Scientist: The target is a helix-turn-helix domain-containing protein from Bradyrhizobium: MMRRANEIDGIIGANLRFYRLMREMTQEQLGLAVGLSFQQIQKYEKALNRVAVSTLLDISKALDIPMVLFWTERQSAQSVTLEGREAQLPDAF

The starting nanobody, numbered sequentially, is: QVQLVESGGGLVQAGGSLRLSCAASGSISRYYRMGWYRQAPGKQRELVATIGSNGTIRYADSVKGRFTISRDNAKNTVYLQMNSLKPEDTAVYYCRHQQIVGPLIYDYWGQGTQVTVSS

Here is the predicted structure of the unmutated complex.
């Protein structure tokens, strides 16, 4: 039986999912990039397994983001779609 | 803050090649991914190829082995070499630059360049 995830593990899992989706990667694609199965990625995103710091570093490199974002509260992180060319949003088509 | 200029599209016979360029100017973050998406008439826009600031590359399965993405850091320009082109590659190709500055995510799109592959 796995240990109960703490609040920090939940934040990391949610951010892992958010930034993976921002980079438009599937769990399988991310797993291949860091040498893990998609099931391992899924468990990390749901905070069912704790993520070692070395694994978070590998994931941050694969996602091309600063590692600190994994434990940064997302209400302070916002997505801004700019300007000139932003008329076409991916979700619309 | 960031402007994108695509070039290199056009009309080509099936089996032919084209090379697309996308030059980025302005305030480029150290954390970004850049590349191409395409949209054929009546279809949803799809990822073709992206390259990250750390050099990592992703391709759509439909283009693996035929398309190659590369980057010239001195010119802030990415290139898409498209070989063995097929009629189904016909689409408008859009350059995309997505970057992170602090906690903020910035997403930039080019105007698009037409690629038409005739049989």
């Amino acid at each position: 039986m796995m240990r109960r995830a703490n609040e920090i593990d939940g934040i990391i899992g949610a951010n892992l999912r958010f930034y993976r989706l921002m980079r438009e990667m599937t769990q399988e694609q991310l797993g291949l990039a860091v040498g893990l199965s998609f099931q391992q990625i899924q468990k990390y995103e749901k905070a069912l397994n704790r993520v070692a710091v070395s694994t978070l570093l590998d994931i941050s490199k694969a996602l091309d983001i600063p590692m600190v974002l994994f434990w940064t509260e997302r209400q302070s992180a916002q997505s801004v779609t700019l300007e000139g060319r932003e008329a076409q949003l991916p979700d619309a088509f | 803050q960031v402007q994108l200029v695509e070039s290199g599209g056009g009309l080509v016979q099936a089996g032919g090649s084209l090379r697309l360029s996308c030059a980025a100017s302005g305030s480029i973050s150290r954390y970004y991914r850049m590349g191409w998406y395409r949209q054929a008439p009546g279809k949803q826009r799809e990822l073709v190829a992206t390259i990250g600031s750390n050099g990592t590359i992703r391709y759509a399965d439909s283009v693996k082995g035929r398309f190659t993405i590369s980057r010239d850091n001195a010119k802030n320009t990415v290139y898409l070499q498209m070989n063995s082109l097929k009629p189904e590659d016909t689409a408008v190709y859009y350059c995309r630059h997505q970057q992170i500055v602090g906690p903020l995510i910035y997403d930039y799109w080019g105007q698009g360049t037409q690629v038409t592959v005739s049989s």

All structures and binding effects here are inferred by computation rather than observed.

The binder's Tyr31, in CDR1, rests against target Ile65 and Pro66. Is Y31H a gain or a loss for binding?

Colleague: A predicted loss. No reliable binding pose emerges, so new contacts are unknown. The smaller, more polar histidine probably covers that hydrophobic patch less well.

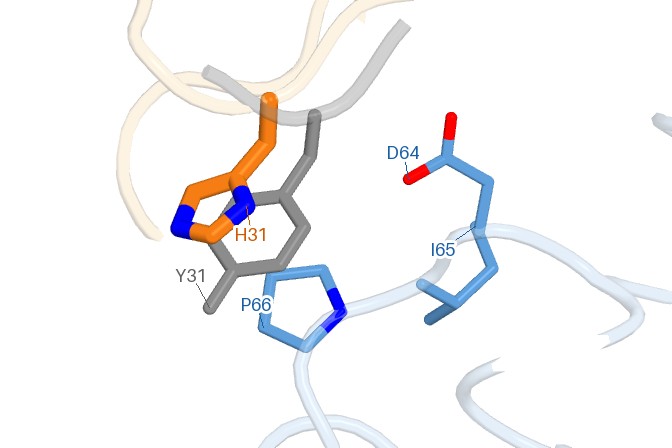
Y31H beside target Asp64, Ile65 and Pro66, with the old side chain gray, the new one orange and target residues blue. These views use one predicted model apiece and draw its polar contacts as dashes; the discussion ignores those that don't recur across predictions.

Scientist: Arg33 in CDR1 lies against target Arg23 and Asp64, and Tyr108 in CDR3 against target Leu82. How do R33D and Y108F affect the favourability of binding?

Colleague: It is predicted to go down, and the pose becomes uncertain. Aspartate might be repelled by target Asp64, but the two replacements cannot be judged separately.

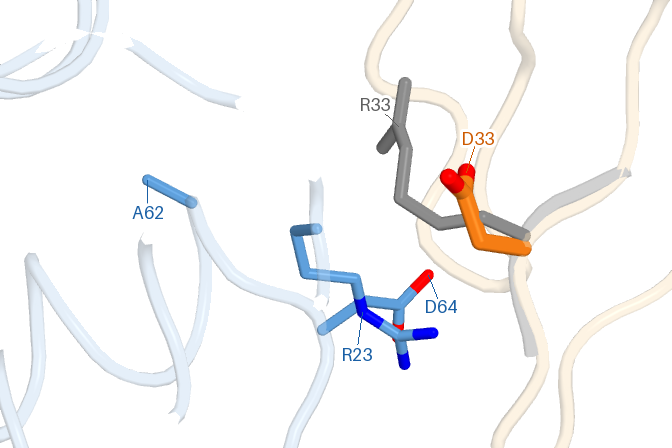
R33D, laid onto the earlier pose, near target Arg23, Ala62 and Asp64.

Scientist: In CDR3, Gln98 hydrogen-bonds to target Met22 and Arg23, while Ile105 contacts target Phe18 and Met22 and pairs backbones with Gln78 and Val80. How does binding shift with Q98Y and I105F?

Colleague: Sharply downward, in the prediction, with no dependable pose. The two rings may crowd target Met22, and tyrosine is unlikely to reproduce glutamine's hydrogen bonds.

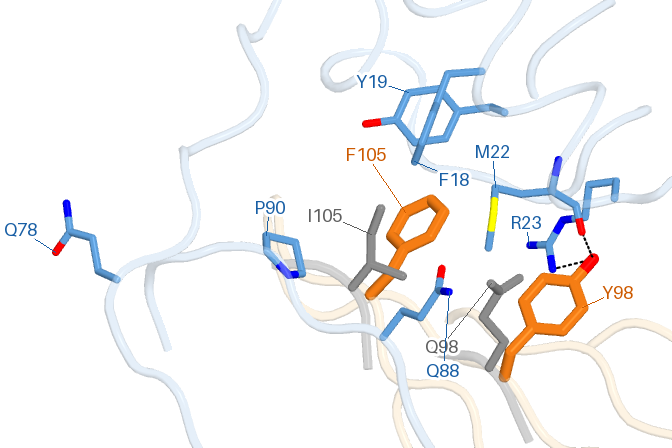
Q98Y and I105F around target Phe18, Tyr19, Met22 and Arg23.

Scientist: Tyr32 in CDR1 only grazes target Arg23 and Asp64. Explain what Y32K does to binding.

Colleague: It is expected to impair it, and the binder cannot be placed with confidence. Such light contacts explain little, though the ring may support the loop.

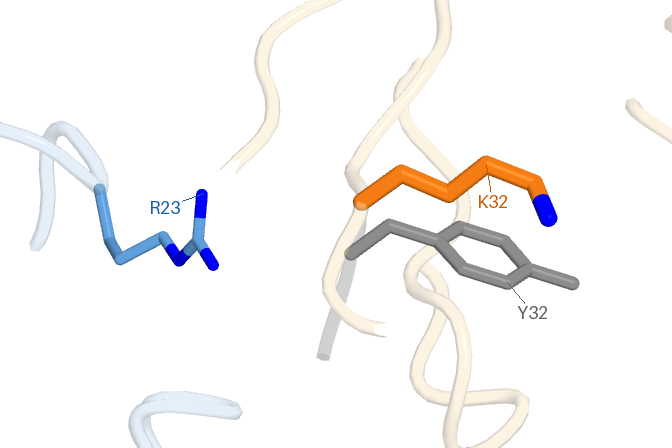
Y32K near target Arg23.

Scientist: Arg58 in CDR2 hydrogen-bonds to the backbone of target Arg23 and Glu24 and leans on Met25. Is R58N a gain or a loss?

Colleague: A predicted gain, making this the best design so far. Asn58 trades those contacts for a hydrogen bond to target Gln29. A short, neutral amide may be cheaper to hold in place than a flexible arginine.

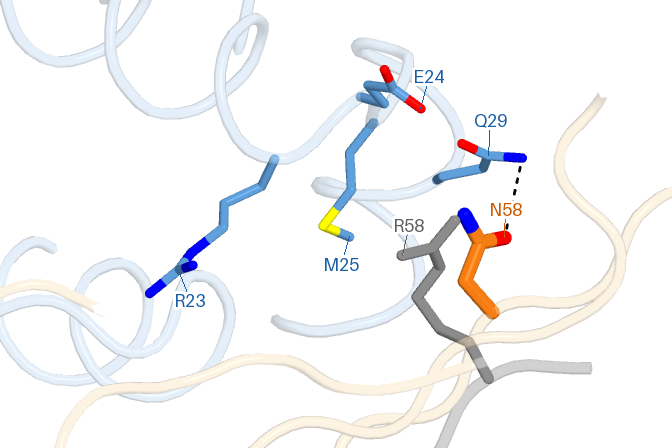
R58N with target Arg23, Glu24, Met25 and Gln29.

Scientist: With Asn58 kept, Tyr31 covers target Asp64, Ile65 and Pro66. How does Y31H affect the favourability of binding here?

Colleague: The computed favourability falls. His31 still meets target Ile65 and Pro66 but loses Asp64, which suggests that the larger ring's coverage matters.

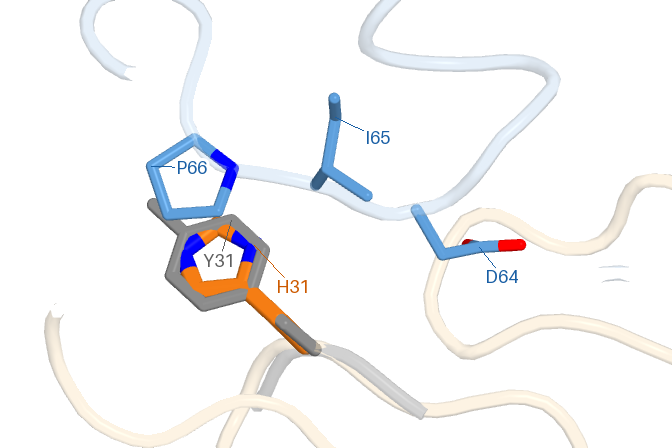
Y31H against target Asp64, Ile65 and Pro66.

Scientist: Tyr32 still grazes target Arg23 and Asp64, and Pro103 in CDR3 has no lasting contact. How does binding shift with Y32W and P103I?

Colleague: Upward, as modelled, and both join the best design so far. Trp32 keeps the same light contacts, Ile103 brushes target Leu69, Thr72 and Ala77, and the binder's Asn58 settles against target Gln29. Extra hydrophobic contact near Leu69 may help, though neither replacement can take sole credit.

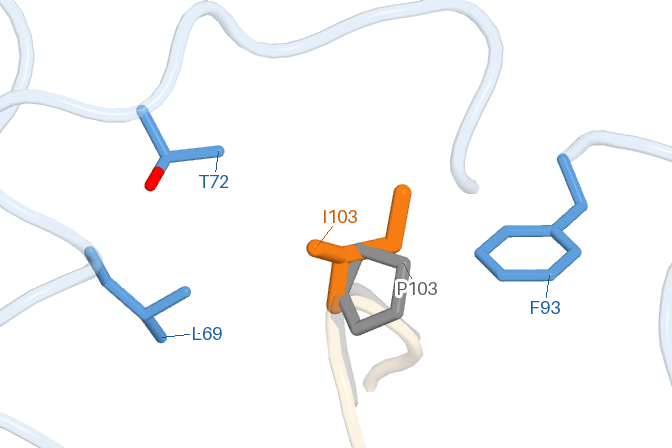
P103I near target Leu69, Thr72 and Phe93.

Scientist: Tyr31 covers target Asp64 through Pro66, and Gly52 in CDR2 just reaches target Asp64. Explain what Y31H with G52N does.

Colleague: The pair is predicted to impair binding severely. His31 hydrogen-bonds to target Asp64 and keeps Pro66 but loses Ile65, while Asn52 skims target Arg23, Leu63 and Asp64. The binder moves, and its Arg33 switches salt bridges from target Asp64 to Glu24. Histidine's poorer coverage probably contributes, but asparagine's share is unclear.

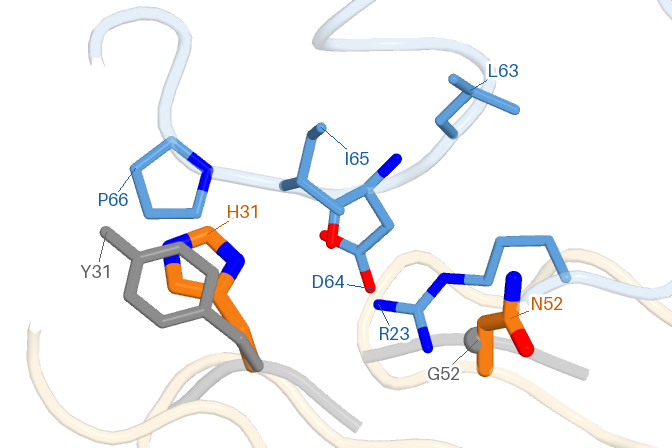
Y31H and G52N with target Arg23 and Leu63 through Pro66.

Scientist: Asp107 in CDR3 pairs its backbone with target Val80 and Leu82. Is D107S a gain or a loss?

Colleague: A large predicted loss. Ser107 pairs with target Gly84 instead, and the pose changes, costing the binder's Tyr31 and Arg33 their hold on target Asp64. The altered strand pairing may disturb the rest of the interface.

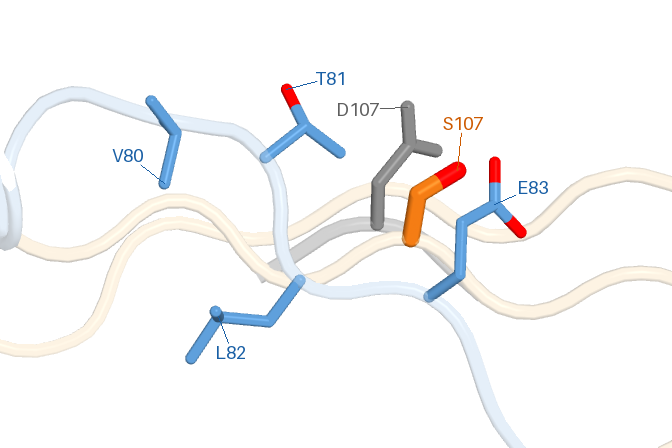
D107S alongside target Val80 through Glu83.

Scientist: Arg33 lies against target Arg23, hydrogen-bonds to the backbone of Ala62 and forms a salt bridge with Asp64. Asp107 retains its backbone pairing. How do R33Q and D107S affect the favourability of binding?

Colleague: It goes down in the prediction, though less than with D107S alone. Gln33 hydrogen-bonds to the backbone of target Arg23, Ser107 pairs with target Leu82 and Gly84, and the binder moves again. Losing the salt bridge and the Val80 pairing may both matter.

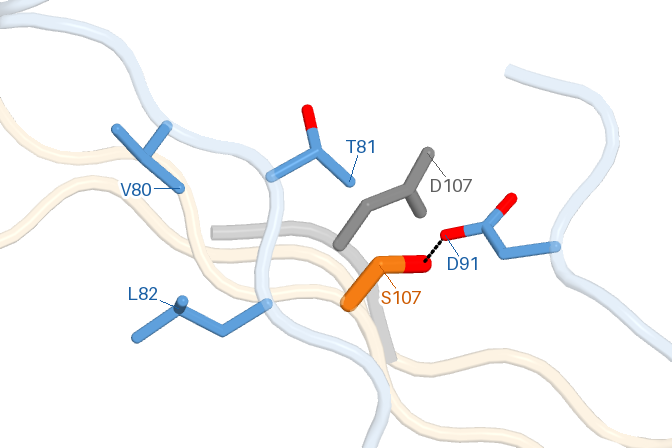
D107S near target Val80, Thr81, Leu82 and Asp91.

Scientist: Tyr106 in CDR3 sits against target Val80. How does binding shift with Y106E?

Colleague: The predicted shift is downward. Glu106 hardly reaches the valine, and the binder's Arg33 loses its bonds to target Ala62 and Asp64. A carboxylate is probably a poor partner for this nonpolar spot.

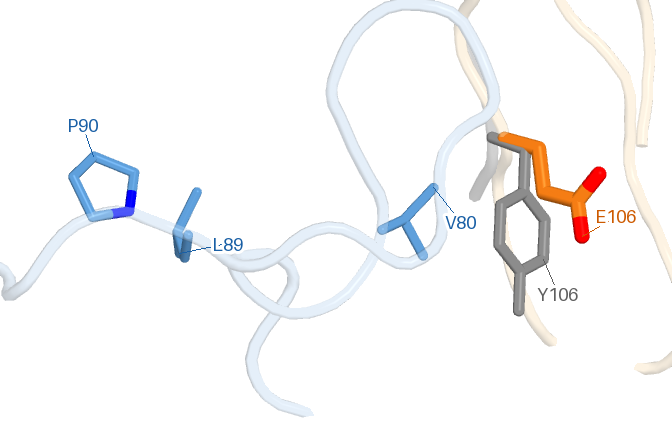
Y106E near target Val80, Leu89 and Pro90.

Scientist: In CDR2, Gly52 skims target Asp64 and Thr56 rests on target Ala62. Explain what G52N with T56V does.

Colleague: It enhances predicted binding, and both enter the best design so far. Asn52 hydrogen-bonds to the backbone of target Ala62 and lies against Asp64, while Val56 lightly touches target Ala33, Lys61 and Ala62. The binder's Arg33 turns from target Asp64 to Glu24. Asparagine may anchor CDR2, but it fared badly alongside His31, so any benefit seems to depend on context.

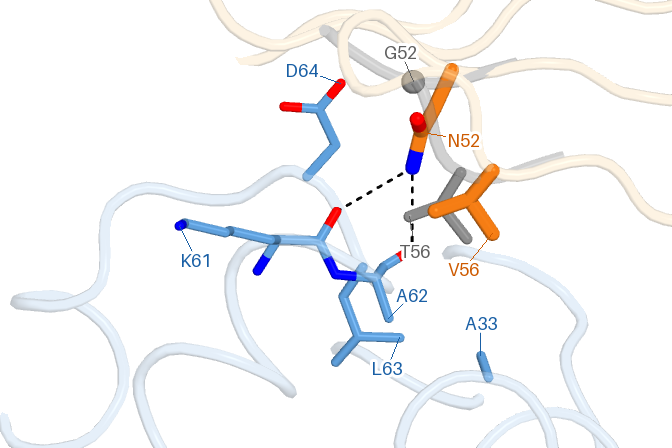
G52N and T56V with target Ala33 and Lys61 through Asp64.

Scientist: Tyr31 still covers target Asp64 through Pro66, and Ile103 brushes target Leu69, Ser76 and Ala77. Are Y31F and I103P together a gain or a loss?

Colleague: A heavy predicted loss. Phe31 keeps the same partners, and Pro103 grazes target Leu69, Thr72 and Gln75. The pose changes, however, and the binder's Asn52 loses its bond to target Ala62. Either the missing hydroxyl or a stiffer CDR3 could be responsible.

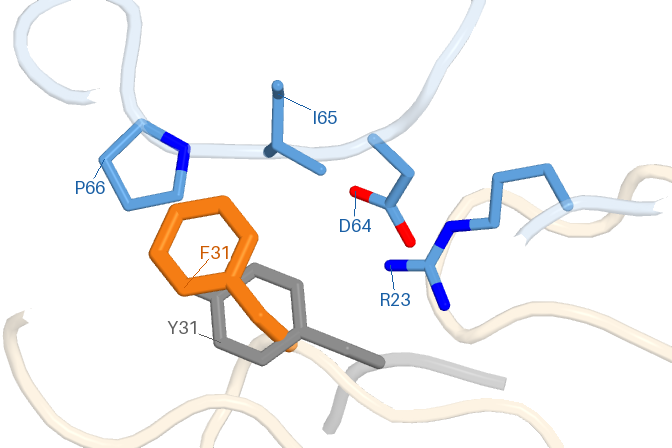
Y31F with target Arg23, Asp64, Ile65 and Pro66.

Scientist: In the best design so far, Asp107 no longer has a steady target contact. How does D107S affect the favourability of binding now?

Colleague: It is computed to go up, and Ser107 is carried forward. It lightly touches target Leu82 and Glu83. With no backbone pairing left to disturb, removing a negative charge near Glu83 may help.

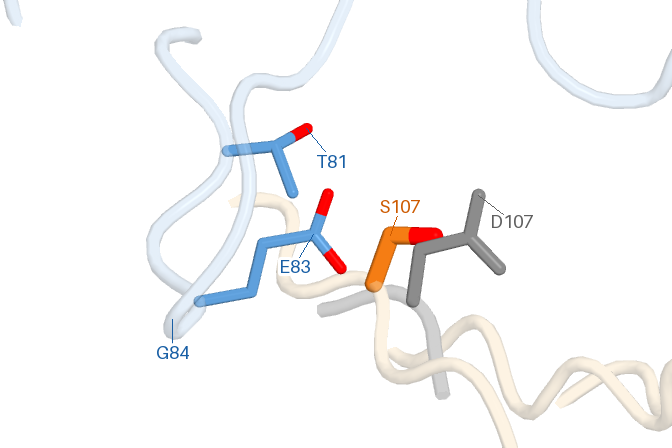
D107S near target Thr81, Glu83 and Gly84.

Scientist: Trp32 now hydrogen-bonds through its backbone to target Asp64, and Ser107 grazes target Leu82 and Glu83. How does binding shift with W32G and S107A?

Colleague: Steeply downward, as modelled. Gly32 loses that bond, Ala107 brushes target Thr81 through Glu83, and the binder's Asn52 loses its bond to target Lys61. Glycine may loosen CDR1, though alanine could contribute too.

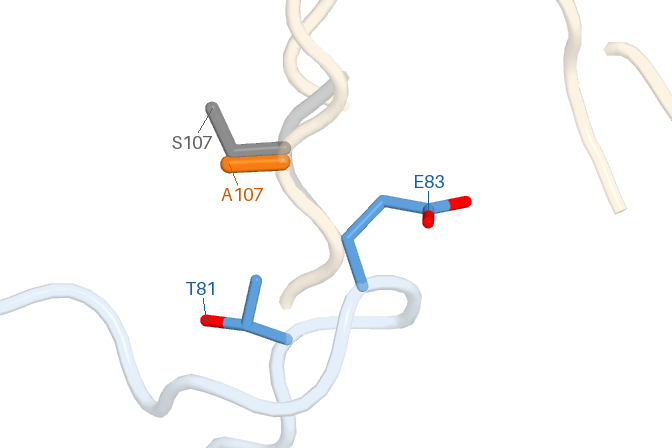
S107A near target Thr81 and Glu83.

Scientist: Arg33 bonds to the backbone of target Arg23 and forms a salt bridge with Glu24. Asn52 bonds to the backbone of target Lys61 and Ala62. Explain what R33S with N52Y does.

Colleague: It is expected to impair binding greatly. Ser33 scarcely reaches target Arg23, and Tyr52 bonds to that residue's backbone instead of Lys61 and Ala62. The binder moves, and its Gln98 loses hydrogen bonds to target Met22 and Arg23. Tyrosine apparently cannot make up for the lost polar network.

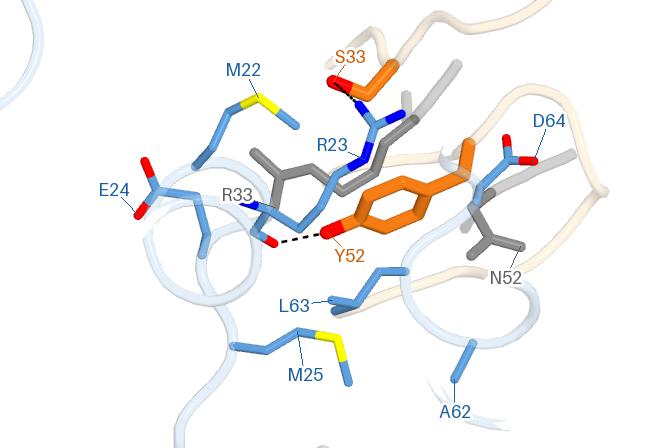
R33S and N52Y with target Met22 through Met25 and Ala62 through Asp64.

Scientist: With Ser107 present, Ile103 rests on target Leu69, and Tyr31 still covers target Asp64 through Pro66. Are Y31F and I103P a gain or a loss here?

Colleague: Again a large predicted loss, this time without a reliable pose. Proline may forfeit the packing on Leu69, but its effect cannot be separated from phenylalanine's.

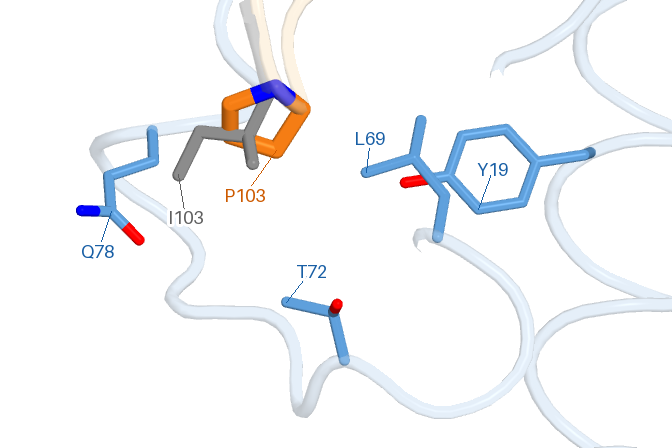
I103P, laid onto the earlier pose, near target Tyr19, Leu69, Thr72 and Gln78.

Scientist: Ile105 nestles against target Phe18 and Met22, while Tyr106 skims target Thr81 and Leu82. How do I105Q and Y106M affect the favourability of binding?

Colleague: It is predicted to fall. Gln105 keeps only target Phe18, Met106 makes no lasting contact, and the binder's Gln98 stops packing against target Met22. A polar amide probably suits this hydrophobic patch poorly, although methionine may share the blame.

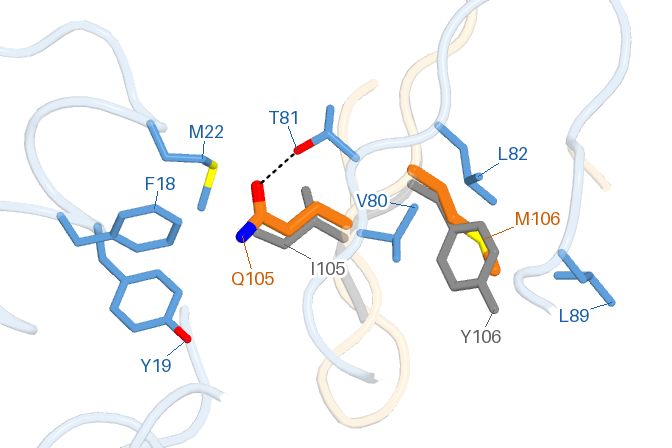
I105Q and Y106M with target Phe18, Met22 and Val80 through Leu82.

Scientist: Which design is best overall?

Colleague: The one carrying Y32W, G52N, T56V, R58N, P103I and D107S. It has a confidently modelled interface and is predicted to bind far better than the start: QVQLVESGGGLVQAGGSLRLSCAASGSISRYWRMGWYRQAPGKQRELVATINSNGVINYADSVKGRFTISRDNAKNTVYLQMNSLKPEDTAVYYCRHQQIVGILIYSYWGQGTQVTVSS

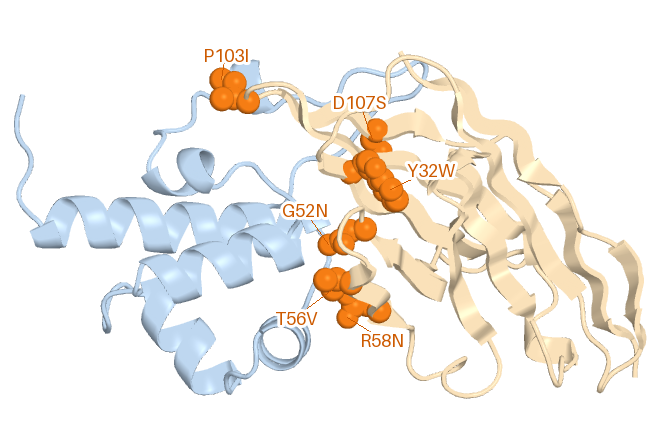
The final complex, with the target pale blue, the binder pale orange and side chains that differ from the start as orange spheres.

Scientist: What does this target want from a binder?

Colleague: The predictions favor hydrophobic packing next to a polar network. Isoleucines at binder positions 100, 103 and 105 cover target Phe18, Met22, Ile65, Pro66 and Leu69, with the binder's Tyr31 also covering Ile65 and Pro66. Target Glu24 takes salt bridges from binder Arg33 and Arg96 and a hydrogen bond from Tyr37, while binder Gln98 bonds to target Met22 and Arg23.

Small polar side chains at binder positions 52 to 54 suit the target's Lys61 to Asp64 stretch, and Asp64 also engages binder Arg30 and the backbone of Trp32. Asparagine is favored over arginine at binder position 58, and serine at 107 only once the backbone pairing there is gone.

The predictions argue against histidine at binder position 31, lysine at 32 and glutamate at 106. On evidence from paired replacements only, they also discourage removing the binder's Arg33, placing glycine at 32 or proline at 103, putting rings at 52, 98 or 105, and making 105 polar.